# A nanobody against a Paracoccus phage head-tail adaptor

The target is a putative SPP1-family phage head-tail adaptor from Paracoccus. The site in question combines a β-sheet surface with neighbouring loops and short helical stretches.

Target sequence: MDIGEFSKMAVFRSPVKGRNPDGQIITSMEDRFSVWCKYAPMRGGESVMQARVTAKSPASVTVFRTRDTDLITSEWDVVINGKIHQLKEDPRESEDRAKLDMLVEAVG

Starting nanobody: EVKLVESGGGLVQPGGSLRLSCAASGSTFTFIGMGWYRQTPGKQRDLVADINSGGNTYYGDSVKGRFTISRDNTKNTVYLQMNSLKPEDTAVYYCYGQSEYRGGYWGQGTQVTVSS

Predicted structure:
Amino acid sequence: MDIGEFSKMAVFRSPVKGRNPDGQIITSMEDRFSVWCKYAPMRGGESVMQARVTAKSPASVTVFRTRDTDLITSEWDVVINGKIHQLKEDPRESEDRAKLDMLVEAVG
Amino acid sequence: EVKLVESGGGLVQPGGSLRLSCAASGSTFTFIGMGWYRQTPGKQRDLVADINSGGNTYYGDSVKGRFTISRDNTKNTVYLQMNSLKPEDTAVYYCYGQSEYRGGYWGQGTQVTVSS
């Protein structure tokens, strides 16, 4: 295995319900754990003319499967390179069953 | 059989320095990441710093610029140089090793106390 493939720190966050000072129920994201991940941006073509079309910046994220990463669902998000990414689907087990693959999209 | 053993903790005055070491034994593989979490009573463990086998580093915001992580892949050993220590750095520091195939491994922890 190439040692450098898992080169990005991924901070996974889950939704938590709480109340603001006015008593309204709000959802916030809470850090759960951090792992080194393989981060592969998905660039489908010429990006200059398609900035509005590709504003979401999809990427594939791979992590090793553990008790912690097995908890990830599509409701979670992940911070990579200081940018929040939404999970587009629940993670899928890799062919070797030792890793989880997930499609993510940068929010901003 | 795989064990992570921390060393280097202790009592130090504010502004002082400590160097933590963590050696992995019983492993026939290189850890993907090795690093440090810390925990104060009643709170969850917080990621302090981690370094992967390729040399990429991560630091929590509260320790950037003060702590430096390094590793020796040939010995499965990670080091944390902690400078400019503050009372809020007081915690039990746990070594953590992320494996490719077997999940994560935790050390037993070493106490770091920053107090006058």

Numbering runs sequentially along each chain, without an antibody scheme. All structures and binding effects here are computed predictions, and none is measured.

At the start, the binder's CDR2 lies over target Phe6, Ser7, Met9 and Trp36, with framework Leu47 also against Met9. CDR1 and CDR3 reach target Met1 and Phe64. Each mutant is made from the baseline, the best design so far, and compared with it.

## 1. Valine in place of Asp50

Binder Asp50, in CDR2, rests against target Met9 and Trp36 and hydrogen-bonds to the tryptophan. Valine here is expected to weaken the complex. The mutant has no reliable placement on the target. Valine might seem suited to such nonpolar neighbours, but it cannot make the hydrogen bond, which probably matters more.

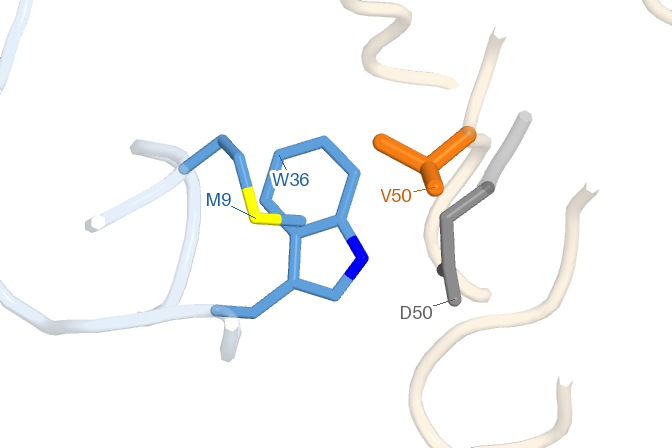
Valine in place of Asp50 near target Met9 and Trp36, with the old side chain gray, the new one orange and target residues blue. The close-ups each come from a single predicted structure, whose polar contacts are dashed; only those that persist from model to model count as bonds in the text.

## 2. Glycine in place of Asn52

Binder Asn52, also in CDR2, hydrogen-bonds to the backbone of target Phe6 and leans on Trp36. Of the two designs, the baseline is by far the better predicted binder. No convincing complex emerges with glycine, which presumably gives up both interactions and loosens the loop.

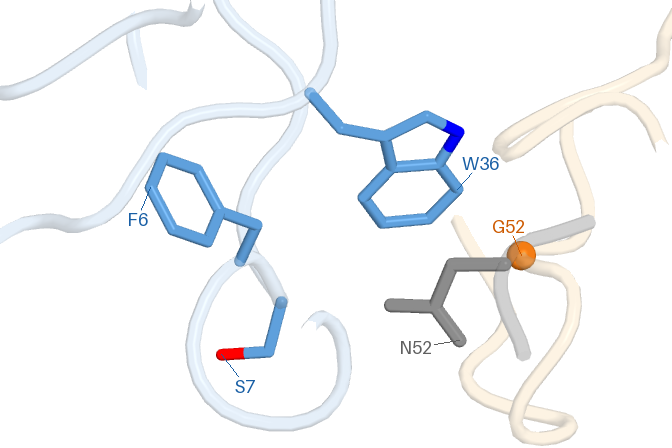
Glycine in place of Asn52, with target Phe6, Ser7 and Trp36.

## 3. Tryptophan in place of Gln98

In CDR3, binder Gln98 hydrogen-bonds to the backbone of target Trp36. Predicted binding by the mutant trails the baseline badly. Its position on the target is uncertain, but a rigid indole is probably too bulky to stand in for a slender amide reaching toward the backbone.

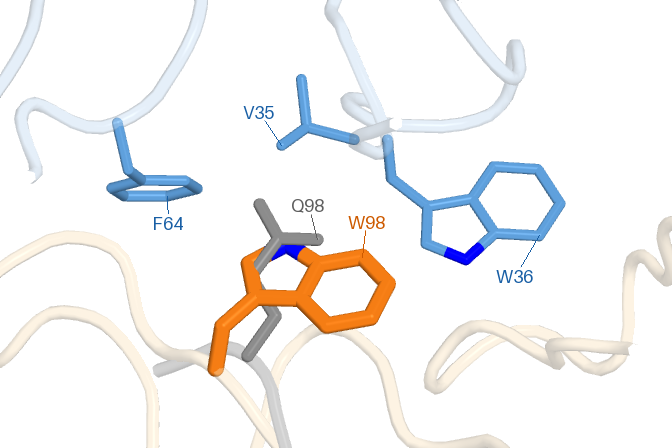
Tryptophan in place of Gln98, overlaid on the baseline pose, with target Val35, Trp36 and Phe64.

## 4. Aspartate in place of Tyr58

The ring of binder Tyr58, in CDR2, lies against target Met9 and Trp36. Aspartate is expected to weaken the complex greatly. The mutant finds no dependable pose, plausibly because a short, charged group covers these nonpolar side chains poorly.

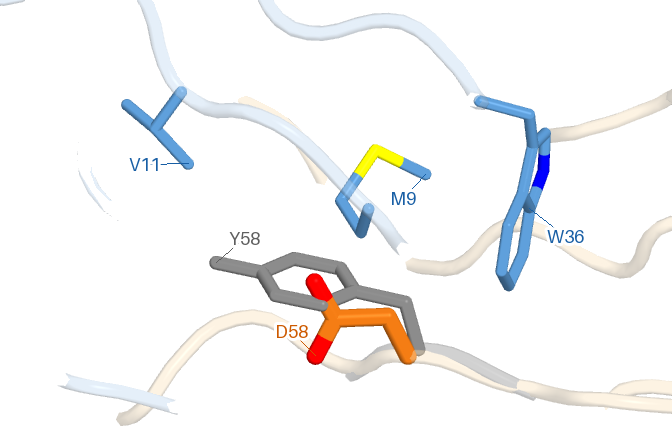
Aspartate in place of Tyr58, overlaid on the baseline pose, with target Met9, Val11 and Trp36.

## 5. Glutamine in place of Tyr58

The same binder ring over target Met9 and Trp36 now becomes a neutral amide. The baseline is much the better predicted binder. Again the docking is uncertain, so aspartate's charge is unlikely to be the whole explanation. Both mutants lack the ring.

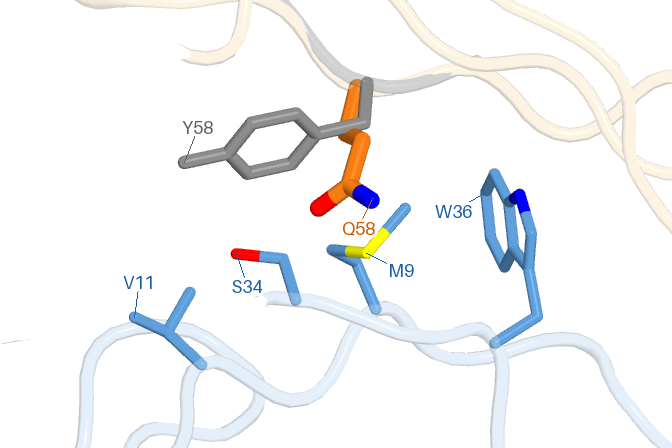
Glutamine in place of Tyr58, overlaid on the baseline pose, with target Met9, Val11, Ser34 and Trp36.

## 6. Leucine in place of Ile32

Binder Ile32, in CDR1, touches target Met1 and Phe64. Modelled binding by the mutant surpasses the baseline, and Leu32 is carried forward. It keeps Phe64 and trades Met1 for target Ile3 and Trp36. Branching one carbon farther from the backbone seems to fit this hydrophobic cluster better.

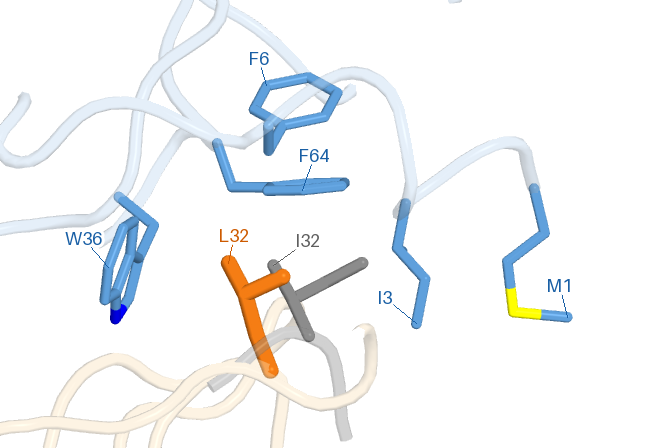
Leucine in place of Ile32, with target Met1, Ile3, Phe6, Trp36 and Phe64.

## 7. Methionine in place of Glu100

In the current baseline, binder Glu100 of CDR3 sits against target Phe64. Methionine is expected to strengthen the complex, and it joins Leu32 in the baseline. The Phe64 contact remains. Elsewhere, binder Tyr37 gains hydrogen bonds to the side chain and backbone of target Ser34, and the backbone of binder Gly104 bonds to target Asp68. Removing a charge from beside an aromatic ring may let the binder settle more closely.

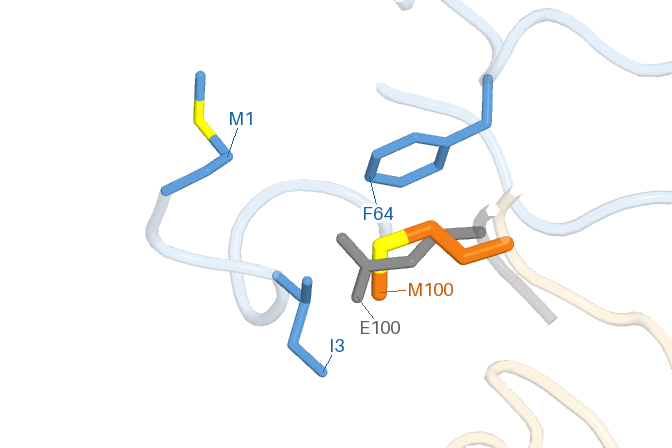
Methionine in place of Glu100, with target Met1, Ile3 and Phe64.

## 8. Asparagine in place of Gln98

Binder Gln98 now touches target Val35 as well as bonding to the Trp36 backbone. The baseline is the better predicted binder by a wide margin. The mutant's pose shifts, Asn98 bonds to target Asp68 instead, and binder Tyr37 loses its bond to the target Ser34 backbone. The amide is retained, so the likely problem is reach, with the side chain one methylene short.

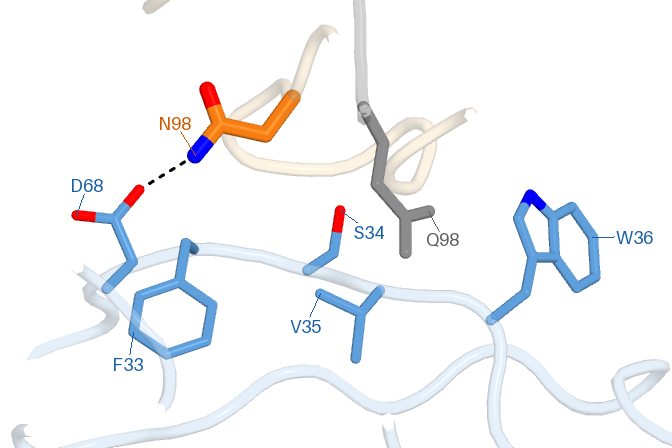
Asparagine in place of Gln98, with target Phe33, Ser34, Val35, Trp36 and Asp68.

## 9. Phenylalanine in place of Tyr58

This change removes only the hydroxyl from the binder ring covering target Met9 and Trp36. Predicted binding resembles that of the baseline, which keeps its tyrosine. Phe58 touches the same residues, suggesting that the ring does the work.

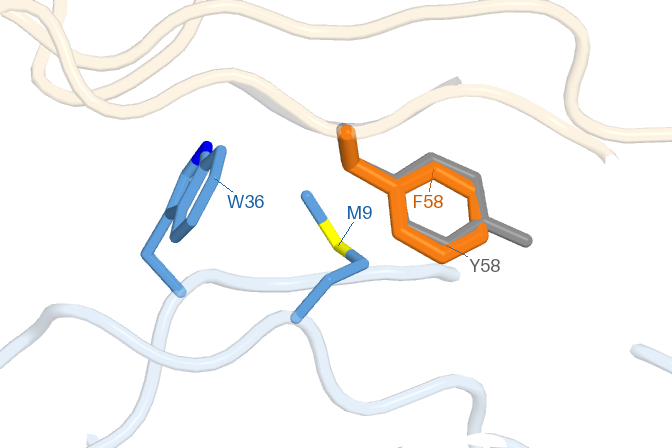
Phenylalanine in place of Tyr58, with target Met9 and Trp36.

## 10. Serine in place of Tyr58

Here binder Tyr58, against target Met9 and Trp36, gives way to a small side chain bearing a hydroxyl. The change is expected to weaken the complex severely. No credible pose results. Taken together, the mutants at this position point to a need for a broad nonpolar face, though only aromatic rings have been tried in that role.

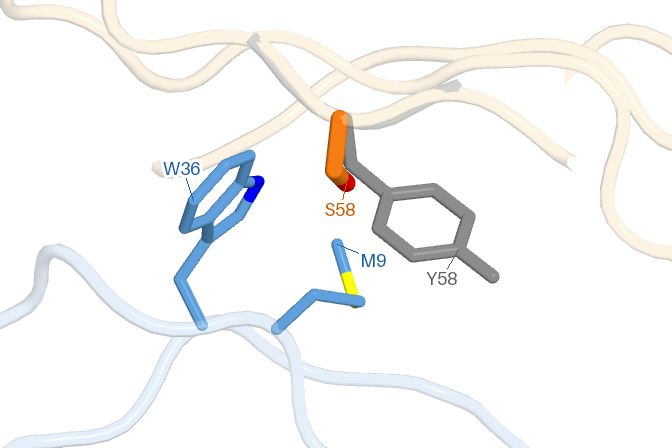
Serine in place of Tyr58, overlaid on the baseline pose, with target Met9 and Trp36.

## 11. Tyrosine in place of Ser53

Binder Ser53, in CDR2, only grazes target Ile3. Neither design is clearly the better predicted binder, so serine stays. Tyr53 makes fuller contact with Ile3, but extra packing at what is probably the rim of the site seems to be worth little.

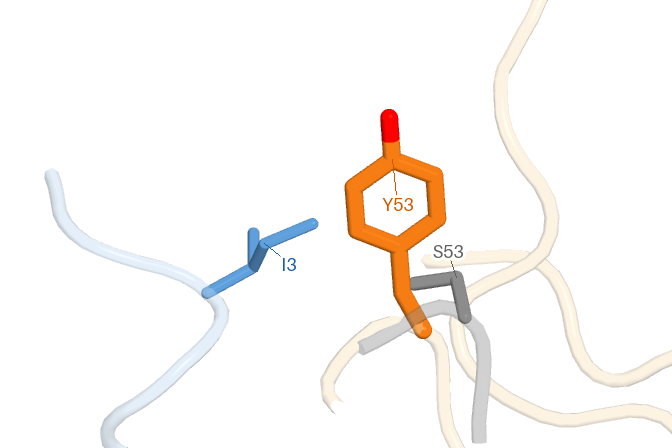
Tyrosine in place of Ser53, with target Ile3.

## 12. Leucine in place of Ile51

Binder Ile51, in CDR2, has only marginal contact with target Trp36. The mutant's computed binding is close to the baseline's, and isoleucine is kept. Leu51 is just as marginal, as one would expect if this side chain mainly serves the nanobody's own fold.

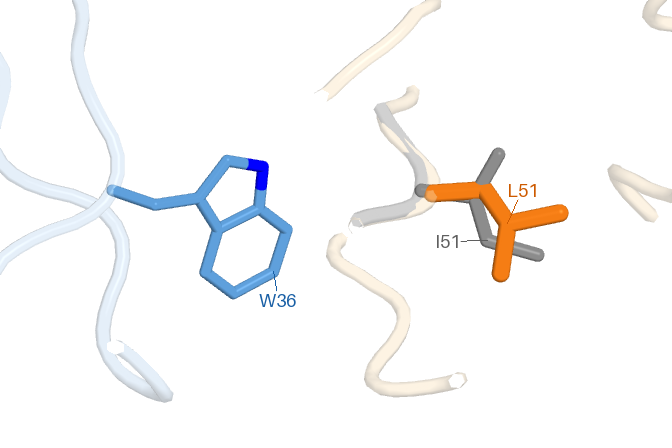
Leucine in place of Ile51, with target Trp36.

## 13. Glutamate in place of Tyr101

Binder Tyr101, in CDR3, rests on target Phe64. Glutamate is expected to leave binding essentially unchanged and is not adopted. Glu101 merely brushes target Arg65 and Thr66, and binder Tyr37 loses its hydrogen bonds to target Ser34. The contacts do not explain why these losses cost so little.

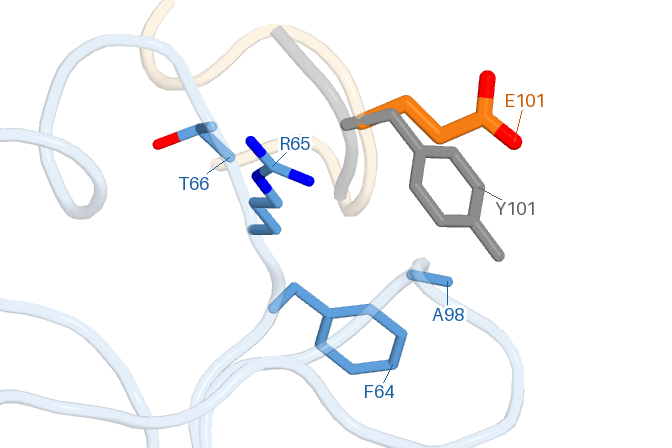
Glutamate in place of Tyr101, with target Phe64, Arg65, Thr66 and Ala98.

## 14. Threonine in place of Tyr101

The binder ring against target Phe64 now gives way to a small, neutral side chain. Neither design has a clear predicted advantage, and tyrosine remains. Thr101 also just skims target Arg65 and Thr66. With such different replacements tolerated, this particular contact with Phe64 looks dispensable.

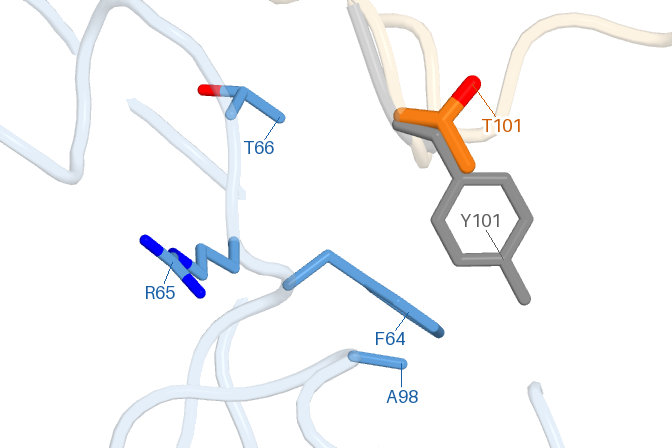
Threonine in place of Tyr101, with target Phe64, Arg65, Thr66 and Ala98.

## 15. Serine in place of Gly104

Binder Gly104, in CDR3, hydrogen-bonds through its backbone to target Asp68. The mutant's predicted binding exceeds the baseline's, so Ser104 is kept alongside Leu32 and Met100. Its backbone bonds to both target Arg67 and Asp68, and its hydroxyl also bonds to Asp68. This polar network apparently outweighs any repulsion from binder Asp46, which now comes close to target Asp31.

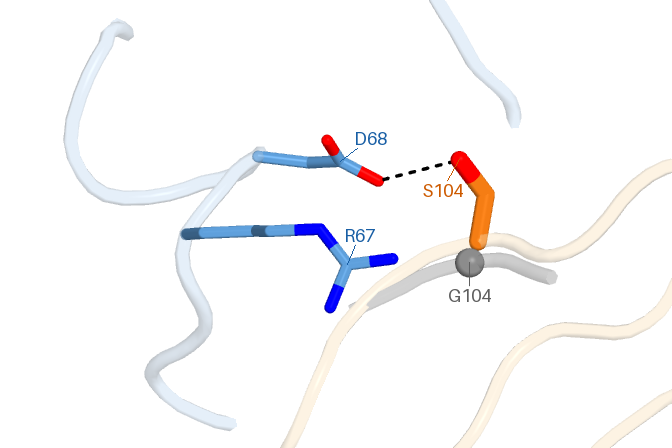
Serine in place of Gly104, with target Arg67 and Asp68.

## 16. Leucine in place of Gly33

Binder Gly33, in CDR1, makes glancing contact with target Trp36. Leucine is expected to weaken the complex sharply. The mutant cannot be placed with any certainty. There is probably no room for so large a side chain here, so a light contact need not mean spare space.

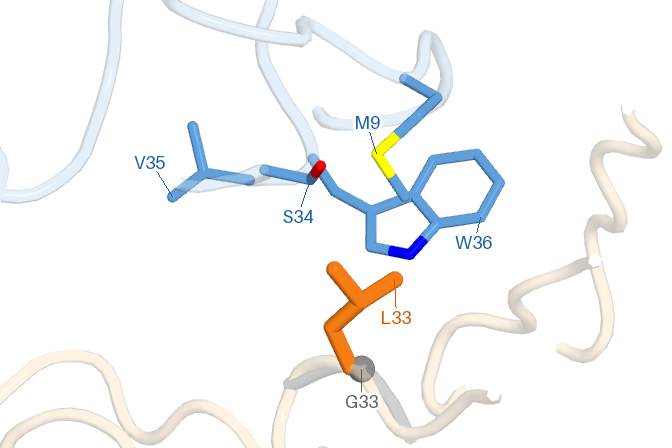
Leucine in place of Gly33, overlaid on the baseline pose, with target Met9, Ser34, Val35 and Trp36.

## 17. Alanine in place of Ser104

Binder Ser104 bonds to target Arg67 through its backbone and to Asp68 through both backbone and hydroxyl. The baseline is far the better predicted binder. Ala104 is left with only slight contact with Asp68. Binder Arg102 loses its backbone bond to target Arg67, and binder Gln44 leaves target Glu30, while the Asp46 approach to target Asp31 also disappears. Since only the hydroxyl is removed, it seems to hold this stretch of CDR3 in place.

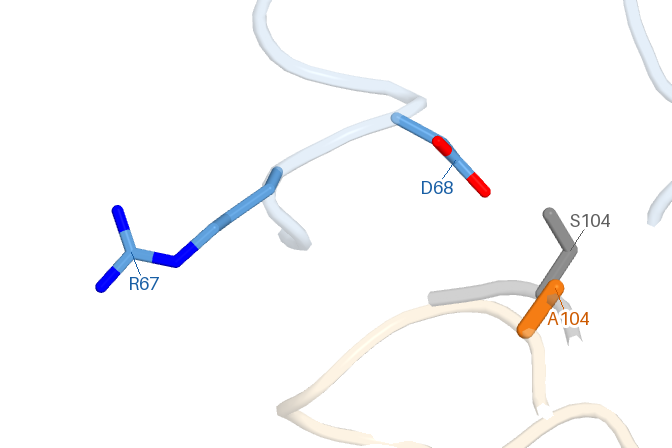
Alanine in place of Ser104, with target Arg67 and Asp68.

## What the target wants from a binder

The best design carries leucine in place of Ile32, methionine in place of Glu100 and serine in place of Gly104. It is predicted to bind far better than the starting nanobody, and its interface is modelled with confidence.

Final nanobody: EVKLVESGGGLVQPGGSLRLSCAASGSTFTFLGMGWYRQTPGKQRDLVADINSGGNTYYGDSVKGRFTISRDNTKNTVYLQMNSLKPEDTAVYYCYGQSMYRGSYWGQGTQVTVSS

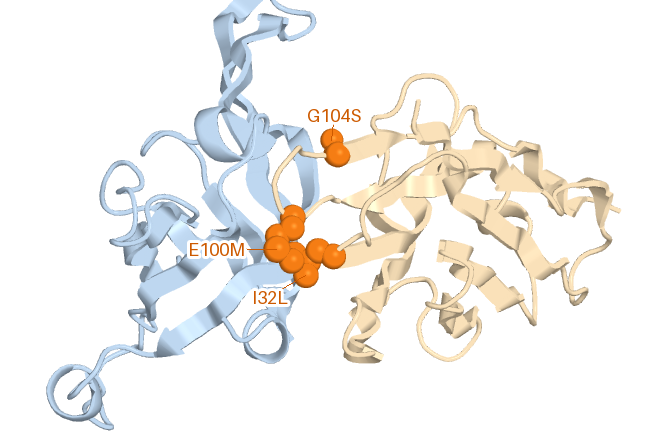
The whole final complex, with the target pale blue, the binder pale orange and the side chains that differ from the start as orange spheres.

Over target Met9 and Trp36, the predictions favor an aromatic ring at binder position 58, either tyrosine or phenylalanine, together with the hydrogen bonds from Asp50 to Trp36 and from Asn52 to the Phe6 backbone. They favor glutamine at binder position 98, beside target Val35, over both a shorter amide and a bulky ring, although its bond to the Trp36 backbone is not seen in the final model.

The patch of target Met1, Ile3 and Phe64 is best served in these models by flexible nonpolar side chains, leucine at binder position 32 and methionine at 100. Target Arg67 and Asp68 call for hydrogen bonds, supplied by binder Ser104 and the Arg102 backbone. Binder positions 51, 53 and 101 tolerate the changes tried, without predicted gain.

The predictions argue against small or polar replacements for the ring at binder position 58, against removing the hydrogen-bonding groups at 50, 52 and 104, and against adding bulk at 33 or 98.